A glutamate near the end of a helix sat at the centre of this site on acylphosphatase from Actinomycetes, with the heavy-chain loops of an antibody Fv gathered around it. None of these binders was made or tested, and structures and outcomes alike are computed.

Target sequence: MQRLTAWVHGRVQGVGFRWWTRSRALELGLVGYASNQPDGRVLVVAEGPHESLTALLAALRSSDTPGRVDLVVESFEAARGGLTGFVER

Starting Fv: VH: EVQLVESGGGLVQPGRSLRLSCAASGFTFRNHRMNWVRQAPGKGLEWVSGILAFTGLKSYADSVQGRFTISRDNGKNSLYLQMNSLRAEDTALYFCAKNGNLDRGIWSLDVWGQGTMVTVSS VL: QSELTQPRSVSGSPGQSVTISCTGSSSNIGGDNEVHWYQQHPGKAPKLLISGNSDRPSGVPDRFSGSKSGNTASLTISGLQAEDEADYYCQSRESLSRKLVFGTGTDVTVL

Predicted structure:
């Protein structure tokens, strides 16, 4: 069980990106959240098996996203727990 | 009308292979996660395998891991199950099933086919 | 355990209520995972009866109701009718995975 933290850069707010990210994460069985940041980025935090997190990361980098993703900066660490469901924040 | 129709079942000897197909209609197949579920004669339901819609990630029950391969062809609206190294305990009615949408029991199985029978016997 | 436990059978007379339990663990029902229920008549495919613990899909009579608490889910059939004689299965998933898990099944007999 791992935690993915992904900072998503681009035109990603106000375009349905958090809803889309939640949909992908739910299909993968992941928990966490997607959060609009004051600087225009979206922060994605997800916990689950490494394979599922890698698939989410690939989806965030794909041409299938709403808006336009310019860069995703990610890190992996051990899961912390305490998350339920996958929500938009 | 949402429909799932399985085919490809039959009688095979242990150690042999068989490929099941499931033809889908009445919904946008490429947008939906799909599953195989089996039921041995007189027994309960057992989930066998699933495949996601967007990523195409595959998952398997421990009892079939390494022997069965799920796949899909979105151009043909079809789901497949390649079953290798078949054993007597794989004898079952095999159902194709579609997961629910994200807003109606995301991990439920909301549409089922009628099943195709696989018998593994010497 | 990768199976959800259900009673083998329950019975009731027409008009009575019956309840089917479905017991799992913290790795499935007891973890933030929904429970779904299926009805299967002899020789037929299963049919989704309850999703998301308690939601009835269109066309399912309101005498079917579901609930969940802790590691246990329940299906209640109020006002039992002859056509309710069937097998019933609960289903959930293993937490944080894509693997599904079914209950052992319950044979409902209408006396």
């Amino acid at each position: 069980m791992q935690r993915l933290t992904a900072w998503v850069h681009g035109r990603v707010q106000g375009v349905g990106f958090r809803w889309w990210t939640r949909s992908r994460a739910l299909e993968l069985g992941l928990v966490g959240y997607a959060s609009n940041q004051p600087d225009g980025r979206v922060l994605v935090v997800a916990e689950g098996p490494h394979e599922s997190l890698t698939a989410l990361l690939a989806a965030l980098r794909s041409s299938d996203t709403p808006g336009r993703v310019d860069l995703v900066v990610e890190s992996f660490e051990a899961a912390r727990g305490g998350l339920t469901g996958f929500v938009e924040r | 009308e949402v429909q799932l129709v399985e085919s490809g079942g039959g009688l095979v000897q242990p150690g042999r292979s068989l490929r099941l197909s499931c033809a889908a209609s009445g919904f946008t197949f490429r947008n939906h996660r799909m599953n195989w579920v089996r039921q041995a004669p007189g027994k309960g339901l057992e989930w066998v395998s699933g495949i996601l819609a967007f990523t195409g990630l595959k998952s398997y029950a421990d009892s079939v891991q390494g022997r069965f391969t799920i796949s899909r062809d979105n151009g043909k609206n079809s789901l497949y199950l390649q079953m290798n190294s078949l054993r007597a305990e794989d004898t079952a009615l095999y159902f194709c099933a579609k997961n629910g949408n994200l807003d109606r029991g995301i991990w439920s199985l909301d549409v089922w086919g009628q099943g195709t029978m696989v018998t593994v016997s010497s | 355990q990768s199976e959800l436990t259900q009673p083998r059978s329950v019975s009731g007379s027409p008009g009575q209520s019956v309840t089917i339990s479905c017991t799992g663990s913290s790795s499935n029902i007891g973890g933030d995972n929904e429970v779904h229920w299926y009805q299967q008549h002899p020789g037929k495919a299963p049919k989704l009866l309850i999703s998301g613990n308690s939601d009835r899909p269109s066309g399912v009579p309101d005498r079917f109701s579901g609930s969940k608490s802790g590691n246990t889910a329940s299906l209640t059939i109020s006002g039992l009718q002859a056509e309710d004689e069937a097998d019933y299965y609960c289903q959930s998933r293993e937490s944080l995975s894509r693997k599904l898990v079914f209950g052992t099944g319950t044979d409902v007999t209408v006396l």

Binder residues carry H: for the heavy chain or L: for the light, and unprefixed residues belong to the target. Numbering is sequential along each chain and follows no antibody scheme.

At the outset, H:Arg33, H:Leu52, H:Phe54 and H:Trp107 lay against that glutamate, Glu27, while H:Leu102 and H:Ile106 met Ser23 and Leu26 on the same helix. On another helix, H:Leu57 rested against Glu51, and L:Arg98 formed a salt bridge to Glu51 and a hydrogen bond to Ser52. L:Leu96 covered Met1 and Val31. A script chose the substitutions, applying each trial to the current lead.

The first trial assessed L:S95R, whose predicted binding was stronger than that of the starting design. The CDR-L3 serine had made no lasting contact, whereas arginine hydrogen-bonded to the backbone of Leu83 in a target loop. Its length probably let it bridge a gap that serine could not. This variant became the current lead.

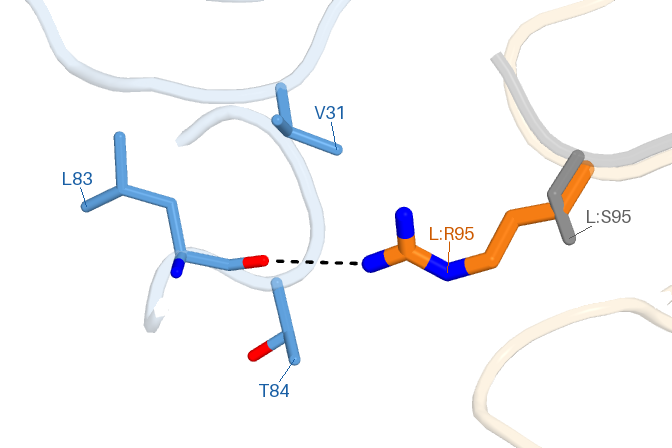
L:S95R is shown near Val31, Leu83 and Thr84, with the old side chain gray, the new one orange and target residues blue. Each close-up shows one of several predicted models, with close polar atoms joined by dashes; the description keeps to bonds found in a majority of the models.

Introduced next, H:R33Q + H:A53Y + H:I106A + H:W107F was a large improvement in predicted binding. In CDR-H2, H:Ala53 had bonded to Glu27 through its backbone; tyrosine lay against Glu27 and hydrogen-bonded to both it and Arg24. In CDR-H1, glutamine replaced arginine's packing on Glu27 with a hydrogen bond to that residue's backbone. In CDR-H3, H:Ala106 largely released Leu26, and H:Phe107 kept the Glu27 contact while adding Gly29. H:Phe54 also gained Leu28 and Ala59, although H:Leu52 left Glu27.

A tyrosine hydroxyl can donate and accept hydrogen bonds, which suits a neighbouring glutamate and arginine, and smaller CDR-H3 side chains may have eased the fit. No substitution could be credited individually, and all four were carried forward.

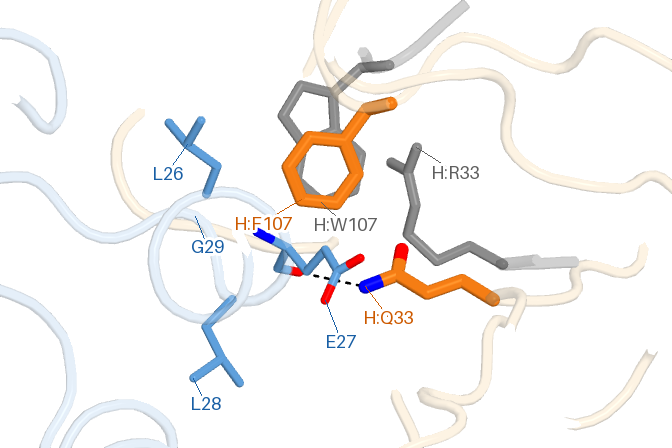
H:W107F and H:R33Q are shown beside Leu26, Glu27, Leu28 and Gly29.

If H:Y53A + H:F107W + L:N33I + L:L96F was made, the prediction ran, the Fv would bind far worse. The tyrosine's bonds to Arg24 and Glu27 gave way to a backbone bond to Glu27, and H:Phe54 lost Leu28 and Ala59. H:Trp107 retained only Gly29 and L:Phe96 only Met1, while L:Ile33, like the asparagine before it, had no settled partner. A new salt bridge from H:Asp103 to Arg22 evidently did not compensate, and the current lead stayed.

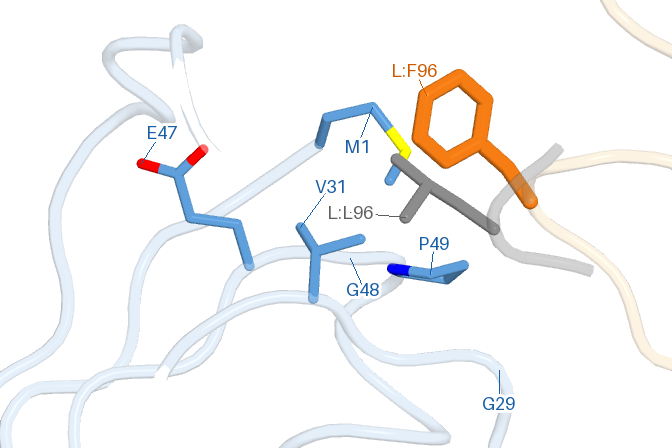
L:L96F is shown with Met1, Val31 and neighbouring target residues.

L:L96G alone was about neutral for predicted binding. Removing the CDR-L3 leucine from Met1 and Val31 left a glycine that only grazed Met1 and Pro49. Elsewhere H:Leu57 gained Ala55, and H:Gln33 lost its bond to the Glu27 backbone. The leucine's packing thus seemed dispensable in this setting, but the substitution was not kept.

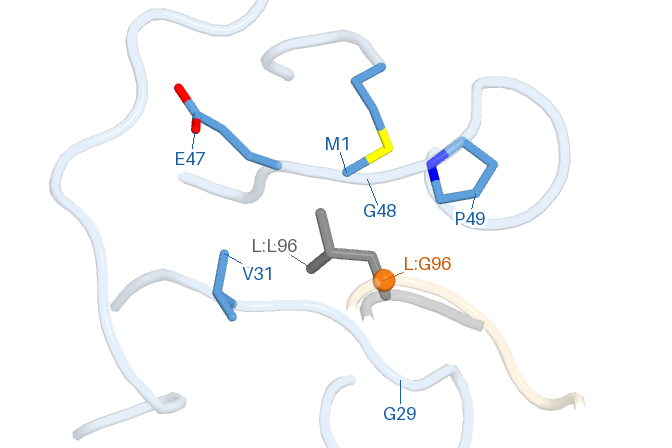
L:L96G is shown near Met1, Val31 and Pro49.

Under H:L57N, computed affinity fell steeply. The CDR-H2 leucine had rested against Glu51, but the asparagine variant could not be placed reliably on the target, leaving no new contacts to read. Leucine plausibly covered the aliphatic stem of the glutamate, a job for which a polar amide of similar size is less suited. The leucine stayed.

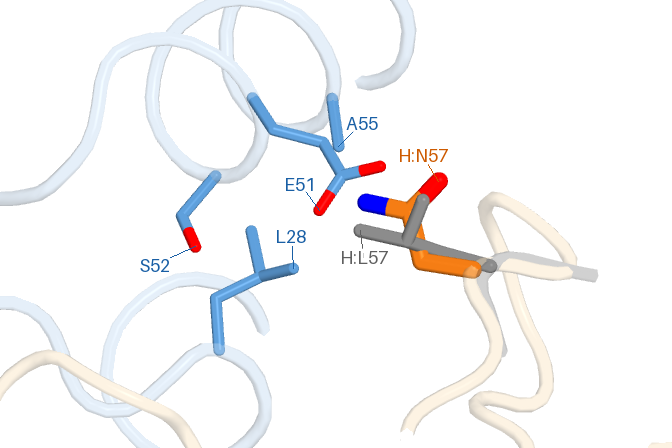
H:L57N is laid onto the earlier design's pose, near Leu28, Glu51, Ser52 and Ala55.

In the sixth trial, H:F54D was predicted to weaken binding greatly and was discarded. The CDR-H2 ring had spanned two helices, touching Arg24, Glu27, Leu28 and Ala59, whereas aspartate held on to nothing. H:Tyr53 also stopped packing against Glu27, and H:Thr55 against Ala55. The likely costs were lost hydrophobic surface and a negative charge brought close to Glu27.

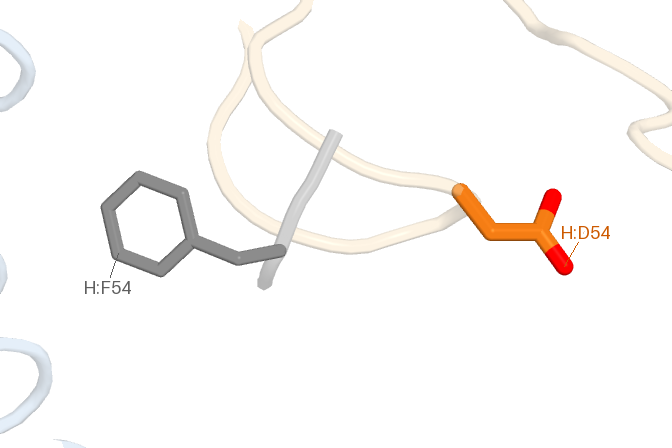
H:F54D is shown with the old binder laid onto the new pose and no target residue close enough to draw.

For the H:Y53F + H:F54M + L:L96I + L:R98K variant, modelled binding was far weaker than that of the current lead, which stood. No trustworthy complex emerged, so the blame could not be apportioned. Each change looked conservative, yet together they removed the hydroxyl facing Arg24 and Glu27, the ring on Leu28 and Ala59 and the guanidinium at Glu51, and reshaped the side chain over Met1 and Val31.

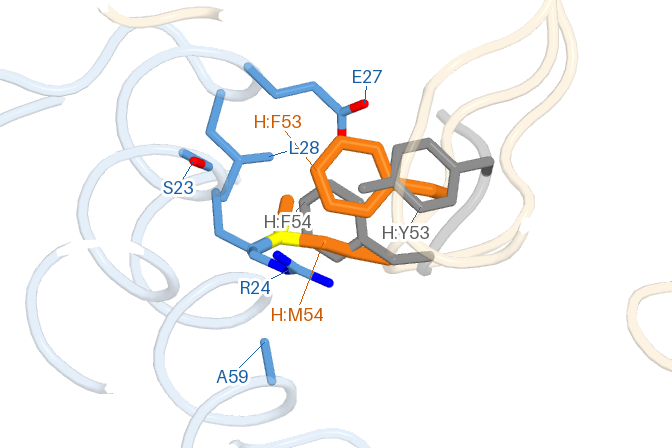
H:F54M and H:Y53F are shown with Ser23, Arg24, Glu27, Leu28 and Ala59.

Brought into the current lead, L:D32G + L:P57A + L:L96G was a setback for predicted binding and was dropped. In CDR-L1, L:Asp32 had touched Thr84 and bonded to the Gly85 backbone, while glycine merely brushed Thr84. L:Gly96 exchanged the leucine's packing for glancing contacts, and the CDR-L2 position engaged the target with neither proline nor alanine. Meanwhile L:Arg93 bonded to the Gly29 backbone, and L:Arg95 gained Val31 and a salt bridge to Glu47. These mixed changes did not clearly explain the decline.

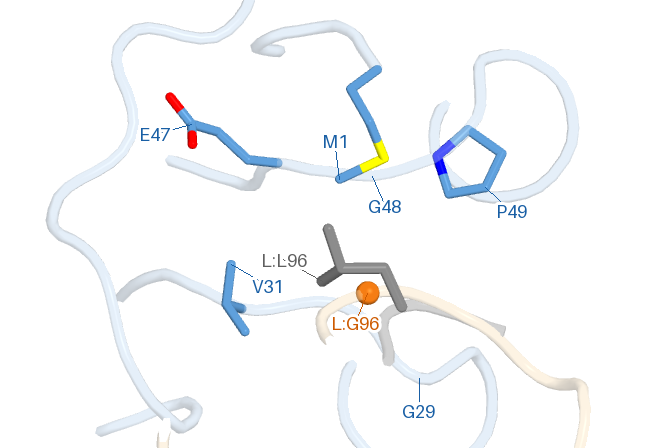
L:L96G is shown among Met1, Gly29, Val31, Glu47, Gly48 and Pro49.

With L:S97H made, the Fv was expected to bind far worse. The CDR-L3 serine had only skimmed Gly29, yet the histidine variant had no dependable placement. There may have been no room for an imidazole, or the loop may have needed serine for its shape; so faint a contact could not settle the question. Serine was retained.

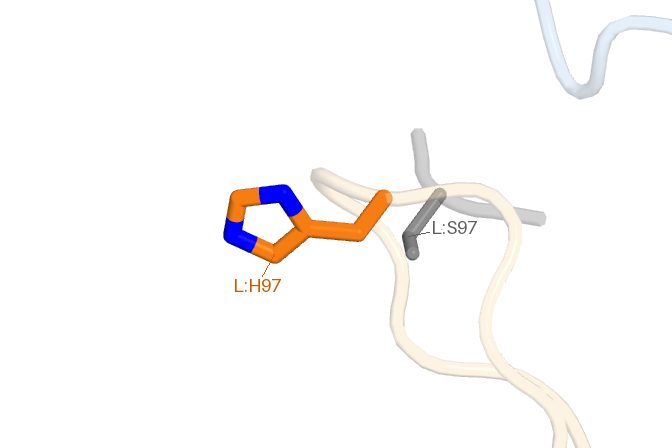
L:S97H is laid onto the earlier design's pose, with no target residue near enough to draw.

L:R98K was strongly unfavorable for predicted binding and was rejected. Lysine preserved this CDR-L3 position's contact with Leu28 and its hydrogen bond to Ser52, but lost the salt bridge to Glu51. Across the interface, H:Gln33 and H:Tyr53 lost their hydrogen bonds to Glu27, and H:Phe107 left Gly29. Positive charge alone was apparently insufficient, perhaps because arginine's longer reach and branched head let it engage Glu51 and Ser52 together.

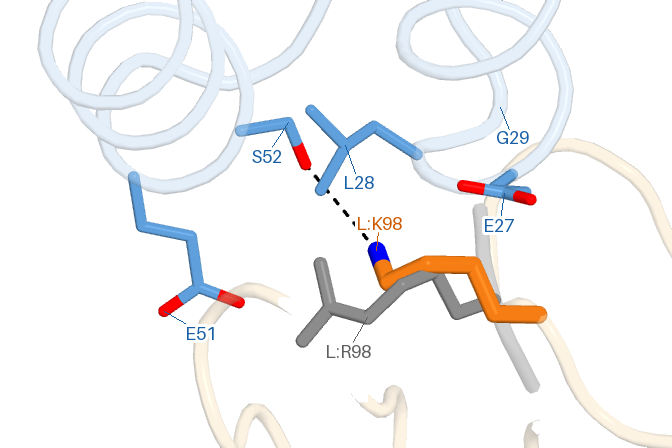
L:R98K is shown beside Leu28, Glu51 and Ser52.

Under H:Q33R + H:Y53A + H:F107W + L:L96F, predicted affinity dropped sharply, leaving the current lead in place. The heavy-chain changes restored starting residues, giving up the side-chain hydrogen bonds around Arg24 and Glu27 and the contact with Gly29. H:Phe54 again lost Leu28 and Ala59. L:Phe96 spread onto Gly48 and Pro49, and the CDR-H2 backbone bonded to Glu27, but those gains seemed a poor exchange.

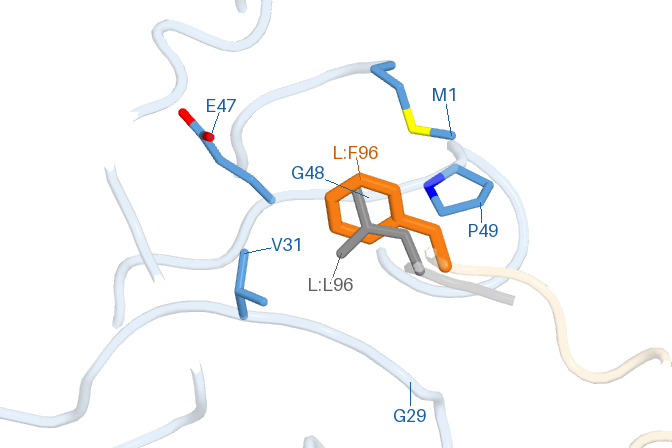
L:L96F is shown against Met1, Val31, Gly48 and Pro49.

In the twelfth trial, H:L57K + H:L102F + H:F107W + L:D32H was predicted to weaken binding severely and was set aside. The Fv shifted on the target, and H:Lys57 lost Glu51 despite its complementary charge. H:Phe102 and H:Trp107 both left Glu27 for Leu26, the former keeping Ser23 and bonding through its backbone to Arg22. L:His32 bonded to Thr84 instead of Gly85. H:Tyr53 lost its bond to Glu27 and H:Leu52 its contact with Leu28, suggesting that the combination had disturbed the central fit.

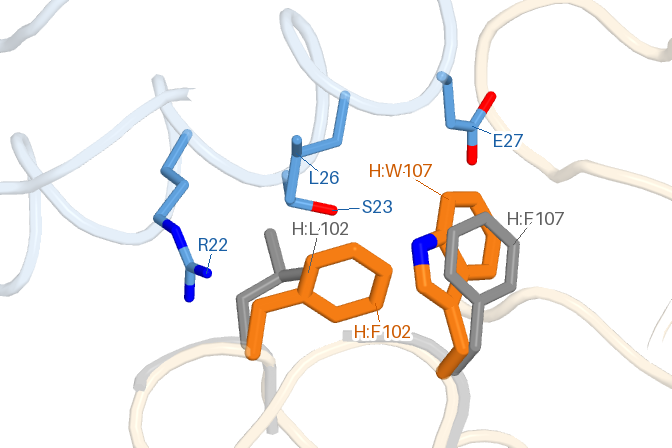
H:L102F and H:F107W are shown near Arg22, Ser23, Leu26 and Glu27, with the old binder laid onto the new pose.

Next assessed was H:R30S + L:D32G + L:N33V, and its predicted binding was stronger than that of the current lead. The H:Arg30 and L:Asn33 positions had no persistent contacts before or after, and L:Gly32 gave up Thr84 and Gly85. The gains appeared elsewhere, with H:Leu57 reaching Ala55 and L:Leu96 reaching Gly48. Altered CDR-H1 and CDR-L1 loops may have let the Fv settle differently, but the direct contacts offered no explanation, and L:D32G had also appeared in a losing combination. All three substitutions entered the current lead.

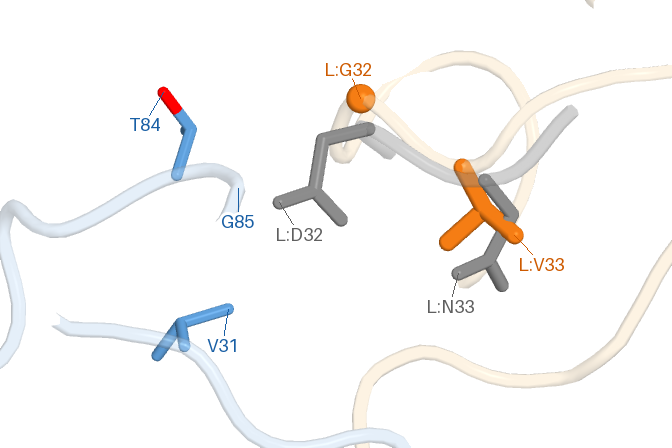
L:D32G and L:N33V are shown with Val31, Thr84 and Gly85.

Introduced into that design, H:A106I + H:F107W + L:R95S was a major setback for computed binding and was not adopted. H:Ile106 now touched Glu27, while H:Trp107 gained packing on Leu26 and a bond to its backbone but left Gly29. H:Leu102 lost Glu27 and picked up Trp19, and L:Ser95 forfeited the bond to Leu83. That forfeit probably mattered, given the first trial, and extra bulk in CDR-H3 may have added to it.

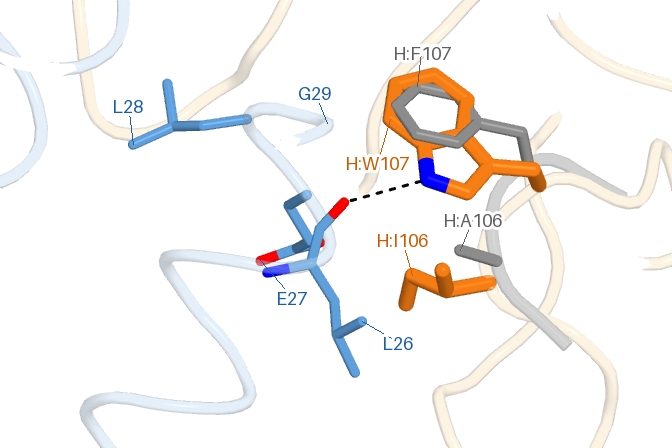
H:F107W and H:A106I are shown beside Leu26, Glu27, Leu28 and Gly29.

Given H:Y53P + H:L57D + L:L96K, the Fv was predicted to bind far worse, and the current lead remained. Its position on the target was too uncertain to interpret. On chemical grounds, proline could not replace the tyrosine's bonds to Arg24 and Glu27, aspartate risked repelling Glu51, and lysine brought charge to the nonpolar patch at Met1 and Val31.

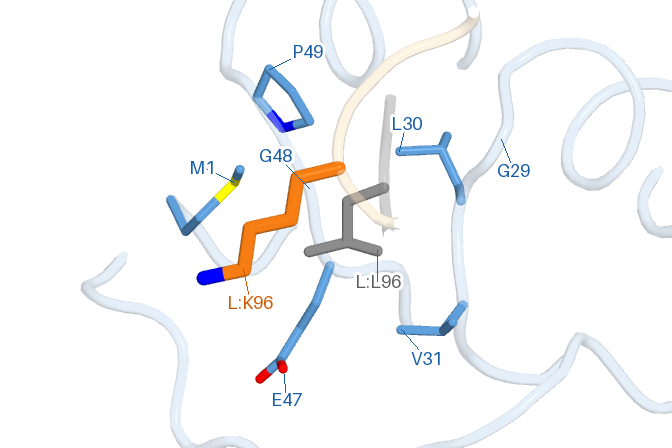
L:L96K is laid onto the earlier design's pose, near Met1, Val31, Glu47 and Gly48.

H:Q33N + H:Y53Q + H:T55L + L:R98V was highly unfavorable for modelled binding and went no further. Again no convincing complex formed. Valine could not reproduce the salt bridge to Glu51, asparagine shortened the reach toward the Glu27 backbone, glutamine removed the ring beside Glu27, and leucine added bulk at Ala55. Any of these could have contributed.

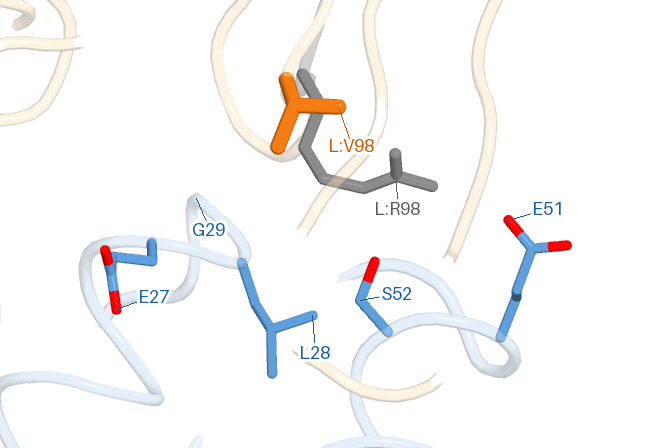
L:R98V is laid onto the earlier design's pose, near Leu28, Glu51 and Ser52.

Under H:L102K, expected affinity went far down. The CDR-H3 leucine had lain against Ser23 and Glu27, whereas lysine found no stable partner, even with that glutamate on the helix. H:Asp103 gained a salt bridge to Arg22, but H:Leu57 lost Ala55. Nonpolar packing seemed more useful here than an added charge, and the leucine was kept.

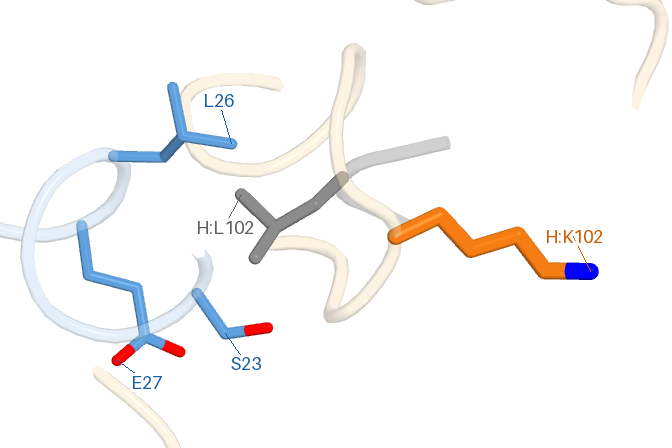
H:L102K is shown with Ser23, Leu26 and Glu27.

The best design overall came from the thirteenth trial and carried H:R30S + H:R33Q + H:A53Y + H:I106A + H:W107F + L:D32G + L:N33V + L:S95R. It was predicted to bind far better than the starting Fv, with a confidently modelled interface.

Final Fv: VH: EVQLVESGGGLVQPGRSLRLSCAASGFTFSNHQMNWVRQAPGKGLEWVSGILYFTGLKSYADSVQGRFTISRDNGKNSLYLQMNSLRAEDTALYFCAKNGNLDRGAFSLDVWGQGTMVTVSS VL: QSELTQPRSVSGSPGQSVTISCTGSSSNIGGGVEVHWYQQHPGKAPKLLISGNSDRPSGVPDRFSGSKSGNTASLTISGLQAEDEADYYCQSRERLSRKLVFGTGTDVTVL

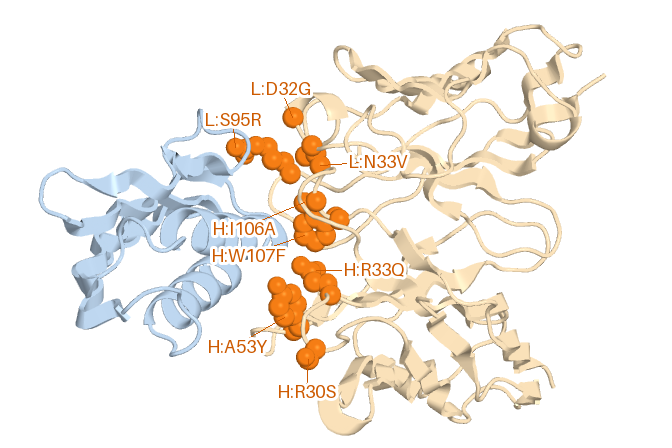
The whole final complex is shown with the target pale blue, the binder pale orange and side chains that differ from the start as orange spheres.

The predictions favored a binder that enclosed Glu27 with uncharged side chains: hydrogen-bonding H:Gln33 and H:Tyr53, and nonpolar H:Phe54, H:Leu102 and H:Phe107, alongside a small H:Ala106. They also favored hydrophobic H:Leu57 against Glu51 and Ala55, L:Arg98 for the Glu51 salt bridge, and L:Arg95 reaching the Leu83 backbone. Single substitutions supported H:Phe54, H:Leu57, H:Leu102 and both arginines, whereas the other preferences rested on combinations, and L:Leu96 could give up its side chain when changed alone.

The things to avoid, by these predictions, were polar or charged replacements for H:Phe54, H:Leu57 and H:Leu102, lysine in place of L:Arg98, histidine in place of L:Ser97, and combinations that removed H:Tyr53 or restored H:Trp107. Even beside the target's glutamates, nonpolar packing was favored over a newly introduced lysine.